The target is an acyl-CoA transferase from Hyphomicrobiales.

Target sequence: MPHVRTQLRNAIKTRLSTVPSVKGAYNMTRHARDFQADNYPAALIAVTEASSPNPGGFIGERPVTRRYKIDIQVGVEEDTVDAEDIIDAVCVDVEKALTKPDFGIGKVANWAYAGTSAIDAQPTASGLLLVETVTYTCEIQTLDSAPDINLHT

Starting minibinder sequence: GDDPLLLEAAELIAEFSRASPGELPRVVRALEAFFRRLARHLGPDDPEDGAAVMRYWDEFLRTRGKRASIAALARLFGFFKKVRDRRKRRRAAQ

Predicted starting complex, target first:
Amino acid sequence: MPHVRTQLRNAIKTRLSTVPSVKGAYNMTRHARDFQADNYPAALIAVTEASSPNPGGFIGERPVTRRYKIDIQVGVEEDTVDAEDIIDAVCVDVEKALTKPDFGIGKVANWAYAGTSAIDAQPTASGLLLVETVTYTCEIQTLDSAPDINLHT
Amino acid sequence: GDDPLLLEAAELIAEFSRASPGELPRVVRALEAFFRRLARHLGPDDPEDGAAVMRYWDEFLRTRGKRASIAALARLFGFFKKVRDRRKRRRAAQ
């Protein structure tokens, strides 16, 4: 099975692919400059892990609390329309879609909206990309021997 | 053509979006110099294009806060992109 952080990233990507105002959902490793205007609005997903130390017990049987930061970069290409309103409308749809962590990958604990970044601008092949990043945090437990298995299915 | 100028505009706006408070006065001066140069470049073909650039610049100057400032610069960028596209169509028809 894939690592639980891969399962989480893919589940979020699948969920965001169902949002009508999001034309596509991608891993954040995809470079925005490689996309054309018809790819936007887009959601780019990154999942970063900060695991806690194991408490005690035998190696291979220790629960690991894997703390995740989920960054969802919402990107719109803008030329003459009010980008603030477009970004806000897409963020509404993204946040509604991510209200509950019922992704079918077992328990996703302490799911929380953690804020939205200041707006950023990036040149693209076709113009100017405007982005804001919506952040969530959560936790998944695994055994230290089984990072591919959510302990709480 | 105007494609290099459009890229320069996008790069300056991107630099503005990431400027620290200490860098901001220099970046704003660079943006102003660029858009005044752009207005002079566009004006001989159509004086309204040059005037519109400076109207969009004035809107940017009236903004407060980074989000509103970037949105105003994006509108100016979008206007220039439309001018570039119109001029390309006109040249292709000749």

All structures described here are predicted, and every judgement about binding is computed from them rather than measured.

The first mutant, Ile70→Thr in helix 4 of the binder, ranks better than the starting design. Threonine rests against target Ile119 as isoleucine does, while elsewhere binder Lys82 gains a salt bridge to target Asp79. The smaller, more polar side chain may let the helix settle more favorably, although the local contact does not explain the gain. This mutant becomes the parent sequence.

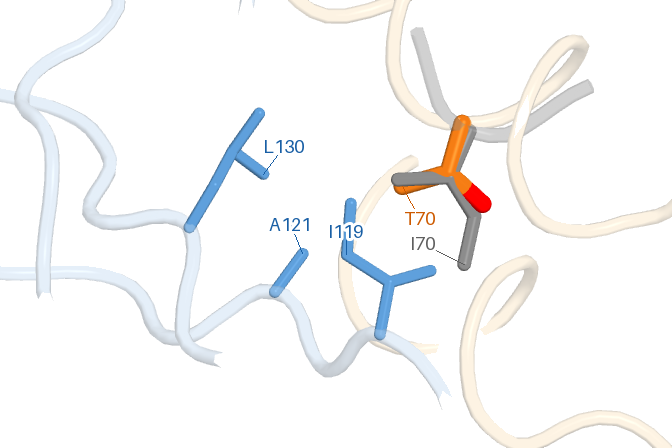
Ile70→Thr beside target Ile119, Ala121 and Leu130, with the old side chain gray, the new one orange and target residues blue. Only one of the repeated predictions is pictured each time, with dashes for its possible hydrogen bonds; the description keeps to bonds found in a majority of the models.

With Phe77→His, further along helix 4, predicted affinity decreases. Histidine still lies against target Gly127 and Leu128, but trades packing against target Glu78 for a hydrogen bond, and binder Lys81 loses its salt bridge to that glutamate. The new bond probably fails to repay these losses, and Phe77 stays.

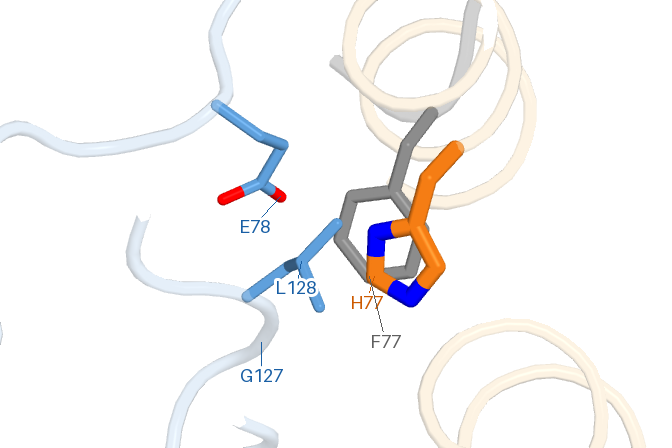
Phe77→His with target Glu78, Gly127 and Leu128.

In helix 1, Ile13→Tyr is predicted to be severely damaging. Isoleucine makes a hydrophobic contact with target Leu128, whereas the tyrosine mutant cannot be placed reliably on the target. The large ring may not fit here, and the change is dropped.

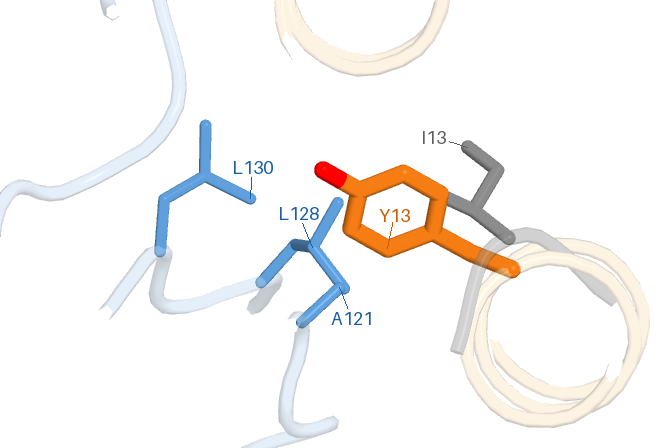
Ile13→Tyr laid onto the parent pose, near target Ala121, Leu128 and Leu130.

The helix 4 change Ala71→Met is expected to reduce affinity. Alanine only grazes the target, while methionine reaches its Ala83, Glu84, Ile119 and Leu130. However, binder Arg75 loses contact with target Val81, and binder Lys82 its bridge to target Asp79. Accommodating the flexible chain may cost more than its packing returns, and the parent sequence is retained.

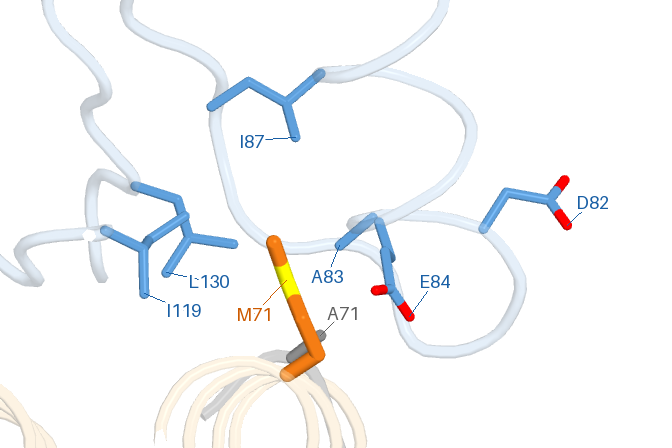
Ala71→Met among target Ala83, Glu84, Ile87, Ile119 and Leu130.

Ala14→Ile, in helix 1, ranks far worse and is discarded. Isoleucine keeps alanine's contact with target Pro123 and extends to Ala121 and Leu128, but binder Ala10 and Arg75 part from target Pro123 and Val81, respectively. The branched side chain plausibly props the helix away from a surface that alanine lets it approach closely.

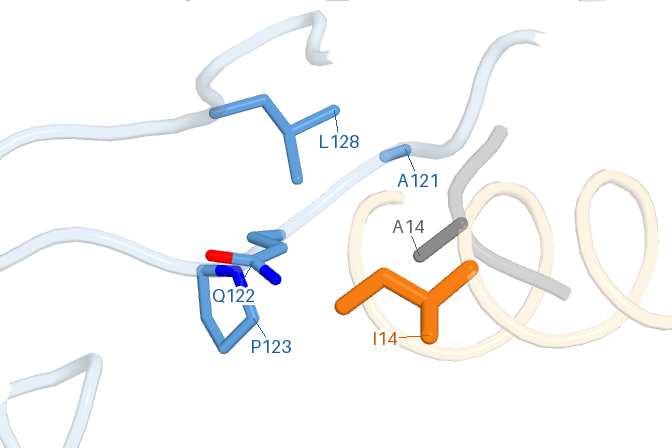
Ala14→Ile against target Ala121, Gln122, Pro123 and Leu128.

For Thr70→Phe in helix 4, predicted affinity decreases sharply. Threonine sits against target Ile119, but no dependable binding arrangement emerges with phenylalanine. Together with the preference for threonine over isoleucine, this suggests limited room at the position. Thr70 is kept.

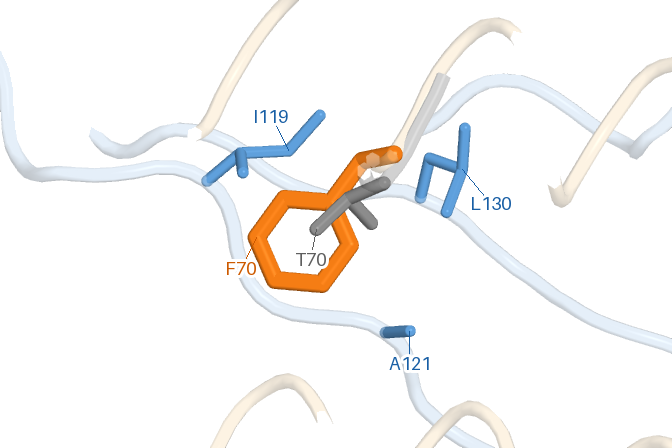
Thr70→Phe superimposed on the parent pose, with target Ile119, Ala121 and Leu130.

One turn along the same helix, Ala74→Met is expected to reduce affinity greatly. Alanine touches target Leu130, and methionine adds target Glu78, Leu128 and Leu129. Meanwhile, binder Ala10 loses target Pro123 and binder Thr70 loses target Ile119, so the extra bulk appears to unsettle both contacting helices. The change is not carried forward.

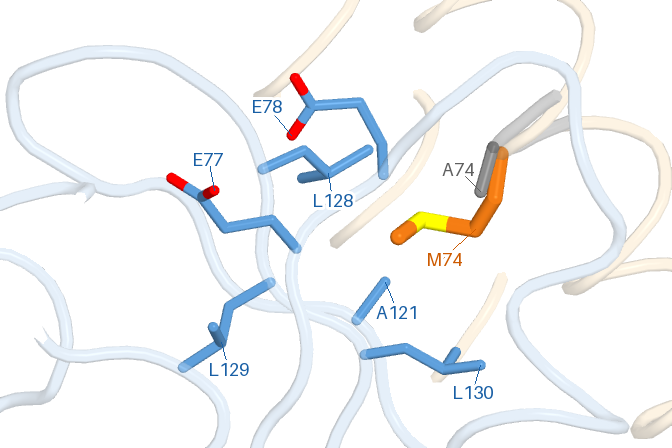
Ala74→Met near target Glu78, Leu128, Leu129 and Leu130.

The helix 1 mutant Arg18→Tyr ranks far worse than the parent sequence. Arginine forms a salt bridge with target Asp120 and a hydrogen bond to the backbone of target Ala121, whereas tyrosine merely leans on Asp120. A neutral ring is probably a poor substitute for a positive hydrogen-bond donor beside this carboxylate, and arginine remains.

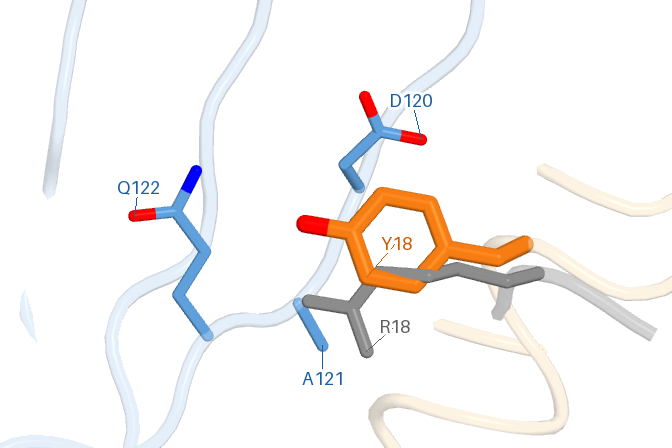
Arg18→Tyr beside target Asp120, Ala121 and Gln122.

Ile13→Leu, also in helix 1, is predicted to be highly damaging and is set aside. Leucine matches isoleucine in size and hydrophobic character, yet the contact with target Leu128 gives way to an uncertain placement of the binder. No contacts are available to explain this, but the leucine and tyrosine results together suggest that isoleucine's particular shape matters.

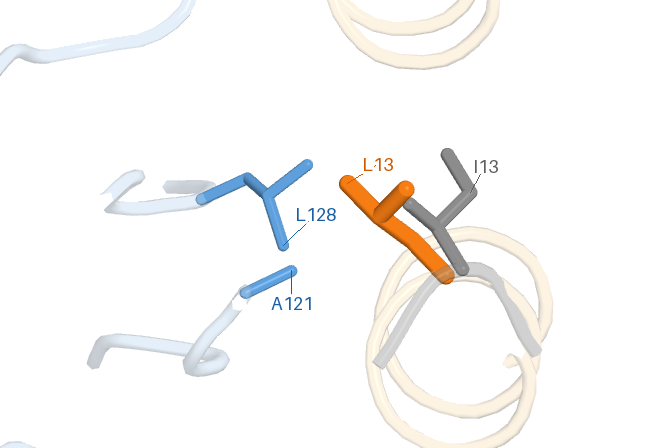
Ile13→Leu overlaid on the parent pose, with target Ala121 and Leu128.

With Ala71→Phe in helix 4, predicted affinity increases. Where alanine hardly reaches the target, the ring lies against its Ala83, Glu84, Ile87, Ile119 and Leu130. It seems to fill a largely hydrophobic hollow well enough to outweigh losing the bridge from binder Lys82 to target Asp79. Methionine lacks both the ring's rigidity and its contact with Ile87, which may account for the difference. This mutant becomes the parent sequence, carrying Ile70→Thr/Ala71→Phe.

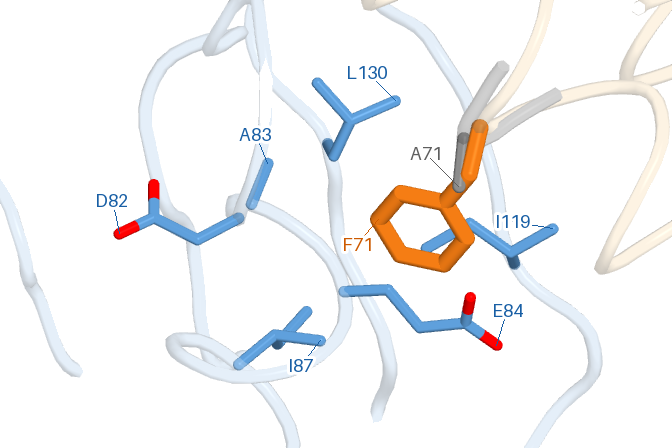
Ala71→Phe among target Ala83, Glu84, Ile87, Ile119 and Leu130.

At the same position, Phe71→Leu ranks far worse than the new parent sequence. Leucine holds on to target Glu84 and Ile119 but gives up Ala83, Ile87 and Leu130. Hydrophobicity alone thus appears insufficient without the reach and broad face of the ring, and Phe71 is retained.

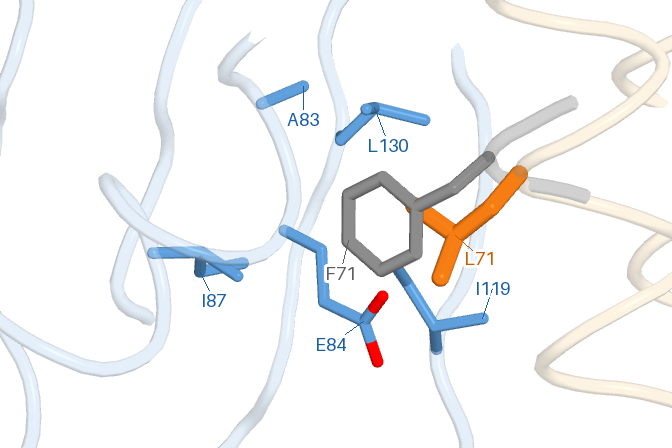
Phe71→Leu with target Ala83, Glu84, Ile87, Ile119 and Leu130.

Back in helix 1, Ala14→Trp is expected to reduce affinity substantially. Tryptophan spreads beyond alanine's partner, target Pro123, onto target Arg33, Ala121 and Gln122, but binder Arg18 loses its hydrogen bond to the Ala121 backbone. As with isoleucine, added bulk seems to disturb neighboring interactions, and alanine stays.

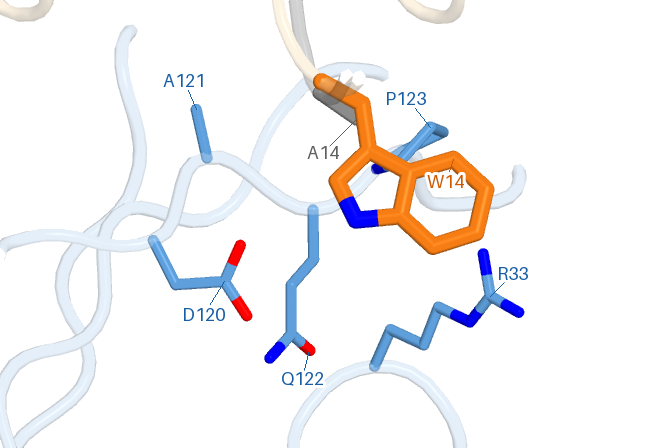
Ala14→Trp near target Arg33, Ala121, Gln122 and Pro123.

Lys81→Thr, in helix 4, brings a large decrease in predicted affinity. Lysine pairs with target Glu78 and donates a hydrogen bond to the backbone of target Ser126. The short, uncharged threonine finds no lasting partner, the binder shifts, and its Arg75 loses contact with target Thr80. Lysine probably anchors this part of the helix, and it is kept.

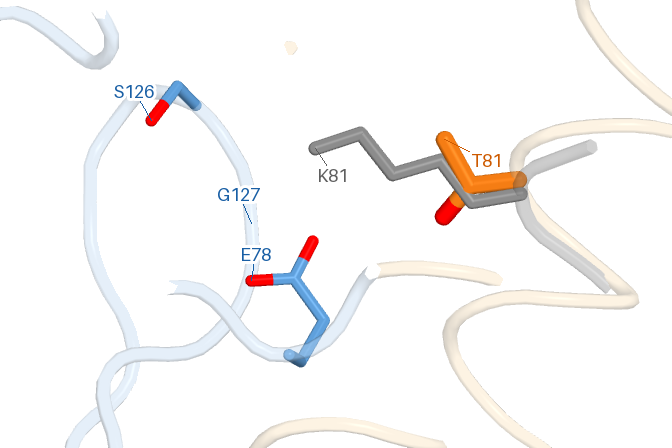
Lys81→Thr beside target Glu78, Ser126 and Gly127.

Earlier in that helix, Arg67→Lys is predicted to be strongly damaging and is not adopted. Both side chains lie against target Glu84 and Ile119 and form salt bridges with target Glu84, Asp88 and Glu132, so the contacts do not explain the result. Arginine's broad guanidinium group may engage the clustered carboxylates with better geometry than lysine's amine.

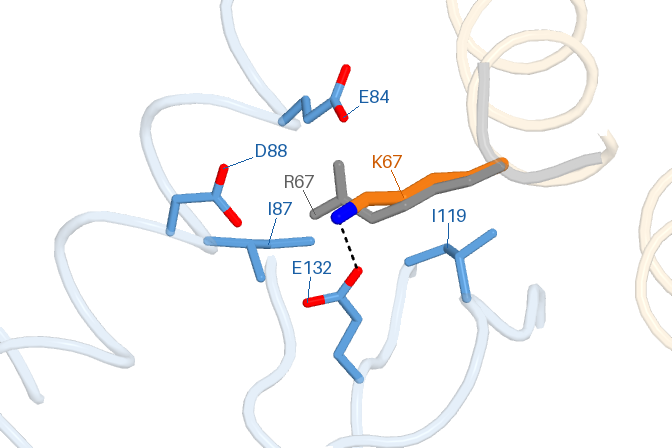
Arg67→Lys with target Glu84, Asp88, Ile119 and Glu132.

The helix 4 mutant Ala74→Phe ranks worse, leaving the parent sequence unchanged. Phenylalanine keeps alanine's contact with target Leu130 and adds target Val76, Glu77, Glu78, Ala83 and Leu128, while binder Glu11 gains a salt bridge to target Arg33. These gains do not account for the decline. As with methionine, crowding or the covering of acidic target groups may be responsible.

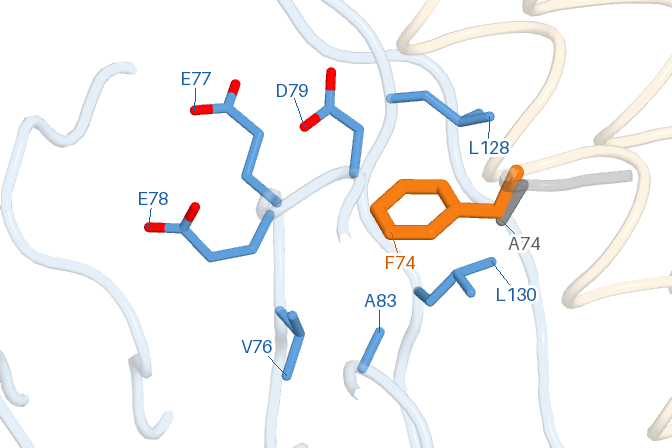
Ala74→Phe among target Val76, Glu77, Glu78, Ala83, Leu128 and Leu130.

The best design overall is Ile70→Thr/Ala71→Phe, which ranks far better than the starting design and has a confidently predicted interface.

Final sequence: GDDPLLLEAAELIAEFSRASPGELPRVVRALEAFFRRLARHLGPDDPEDGAAVMRYWDEFLRTRGKRASTFALARLFGFFKKVRDRRKRRRAAQ

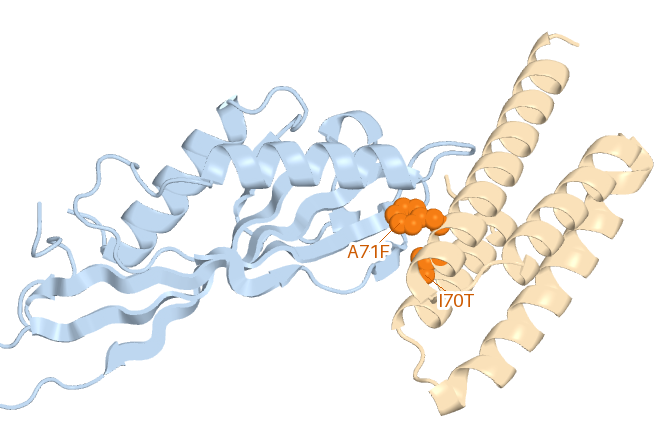
The final complex, with the target pale blue, the binder pale orange and the side chains from Ile70→Thr/Ala71→Phe as orange spheres.

The predictions favor a binder that meets this target through helices 1 and 4, combining close hydrophobic packing with positively charged anchors. At binder position 71 they prefer an aromatic ring that reaches target Ile87, Ile119 and Leu130, with a compact threonine beside it at position 70. Binder Ile13 and Phe77 are the preferred partners for target Leu128. The favored anchors are binder Arg18 for target Asp120, binder Arg67 for target Glu84, Asp88 and Glu132, and binder Lys81 for target Glu78 and the Ser126 backbone. Binder Ala10, Ser17 and Arg75 also contact the target, but their alternatives are untested.

The predictions disfavor enlarging the binder's alanines at positions 14 and 74, placing a ring at 13 or 70, making the ring at 77 more polar, and removing the charge at 18 or 81. Even the conservative Ile13→Leu and Arg67→Lys are predicted to be very costly. Additional contacts are a poor guide by themselves: among the enlarged side chains tried, only phenylalanine at position 71 is expected to enhance affinity.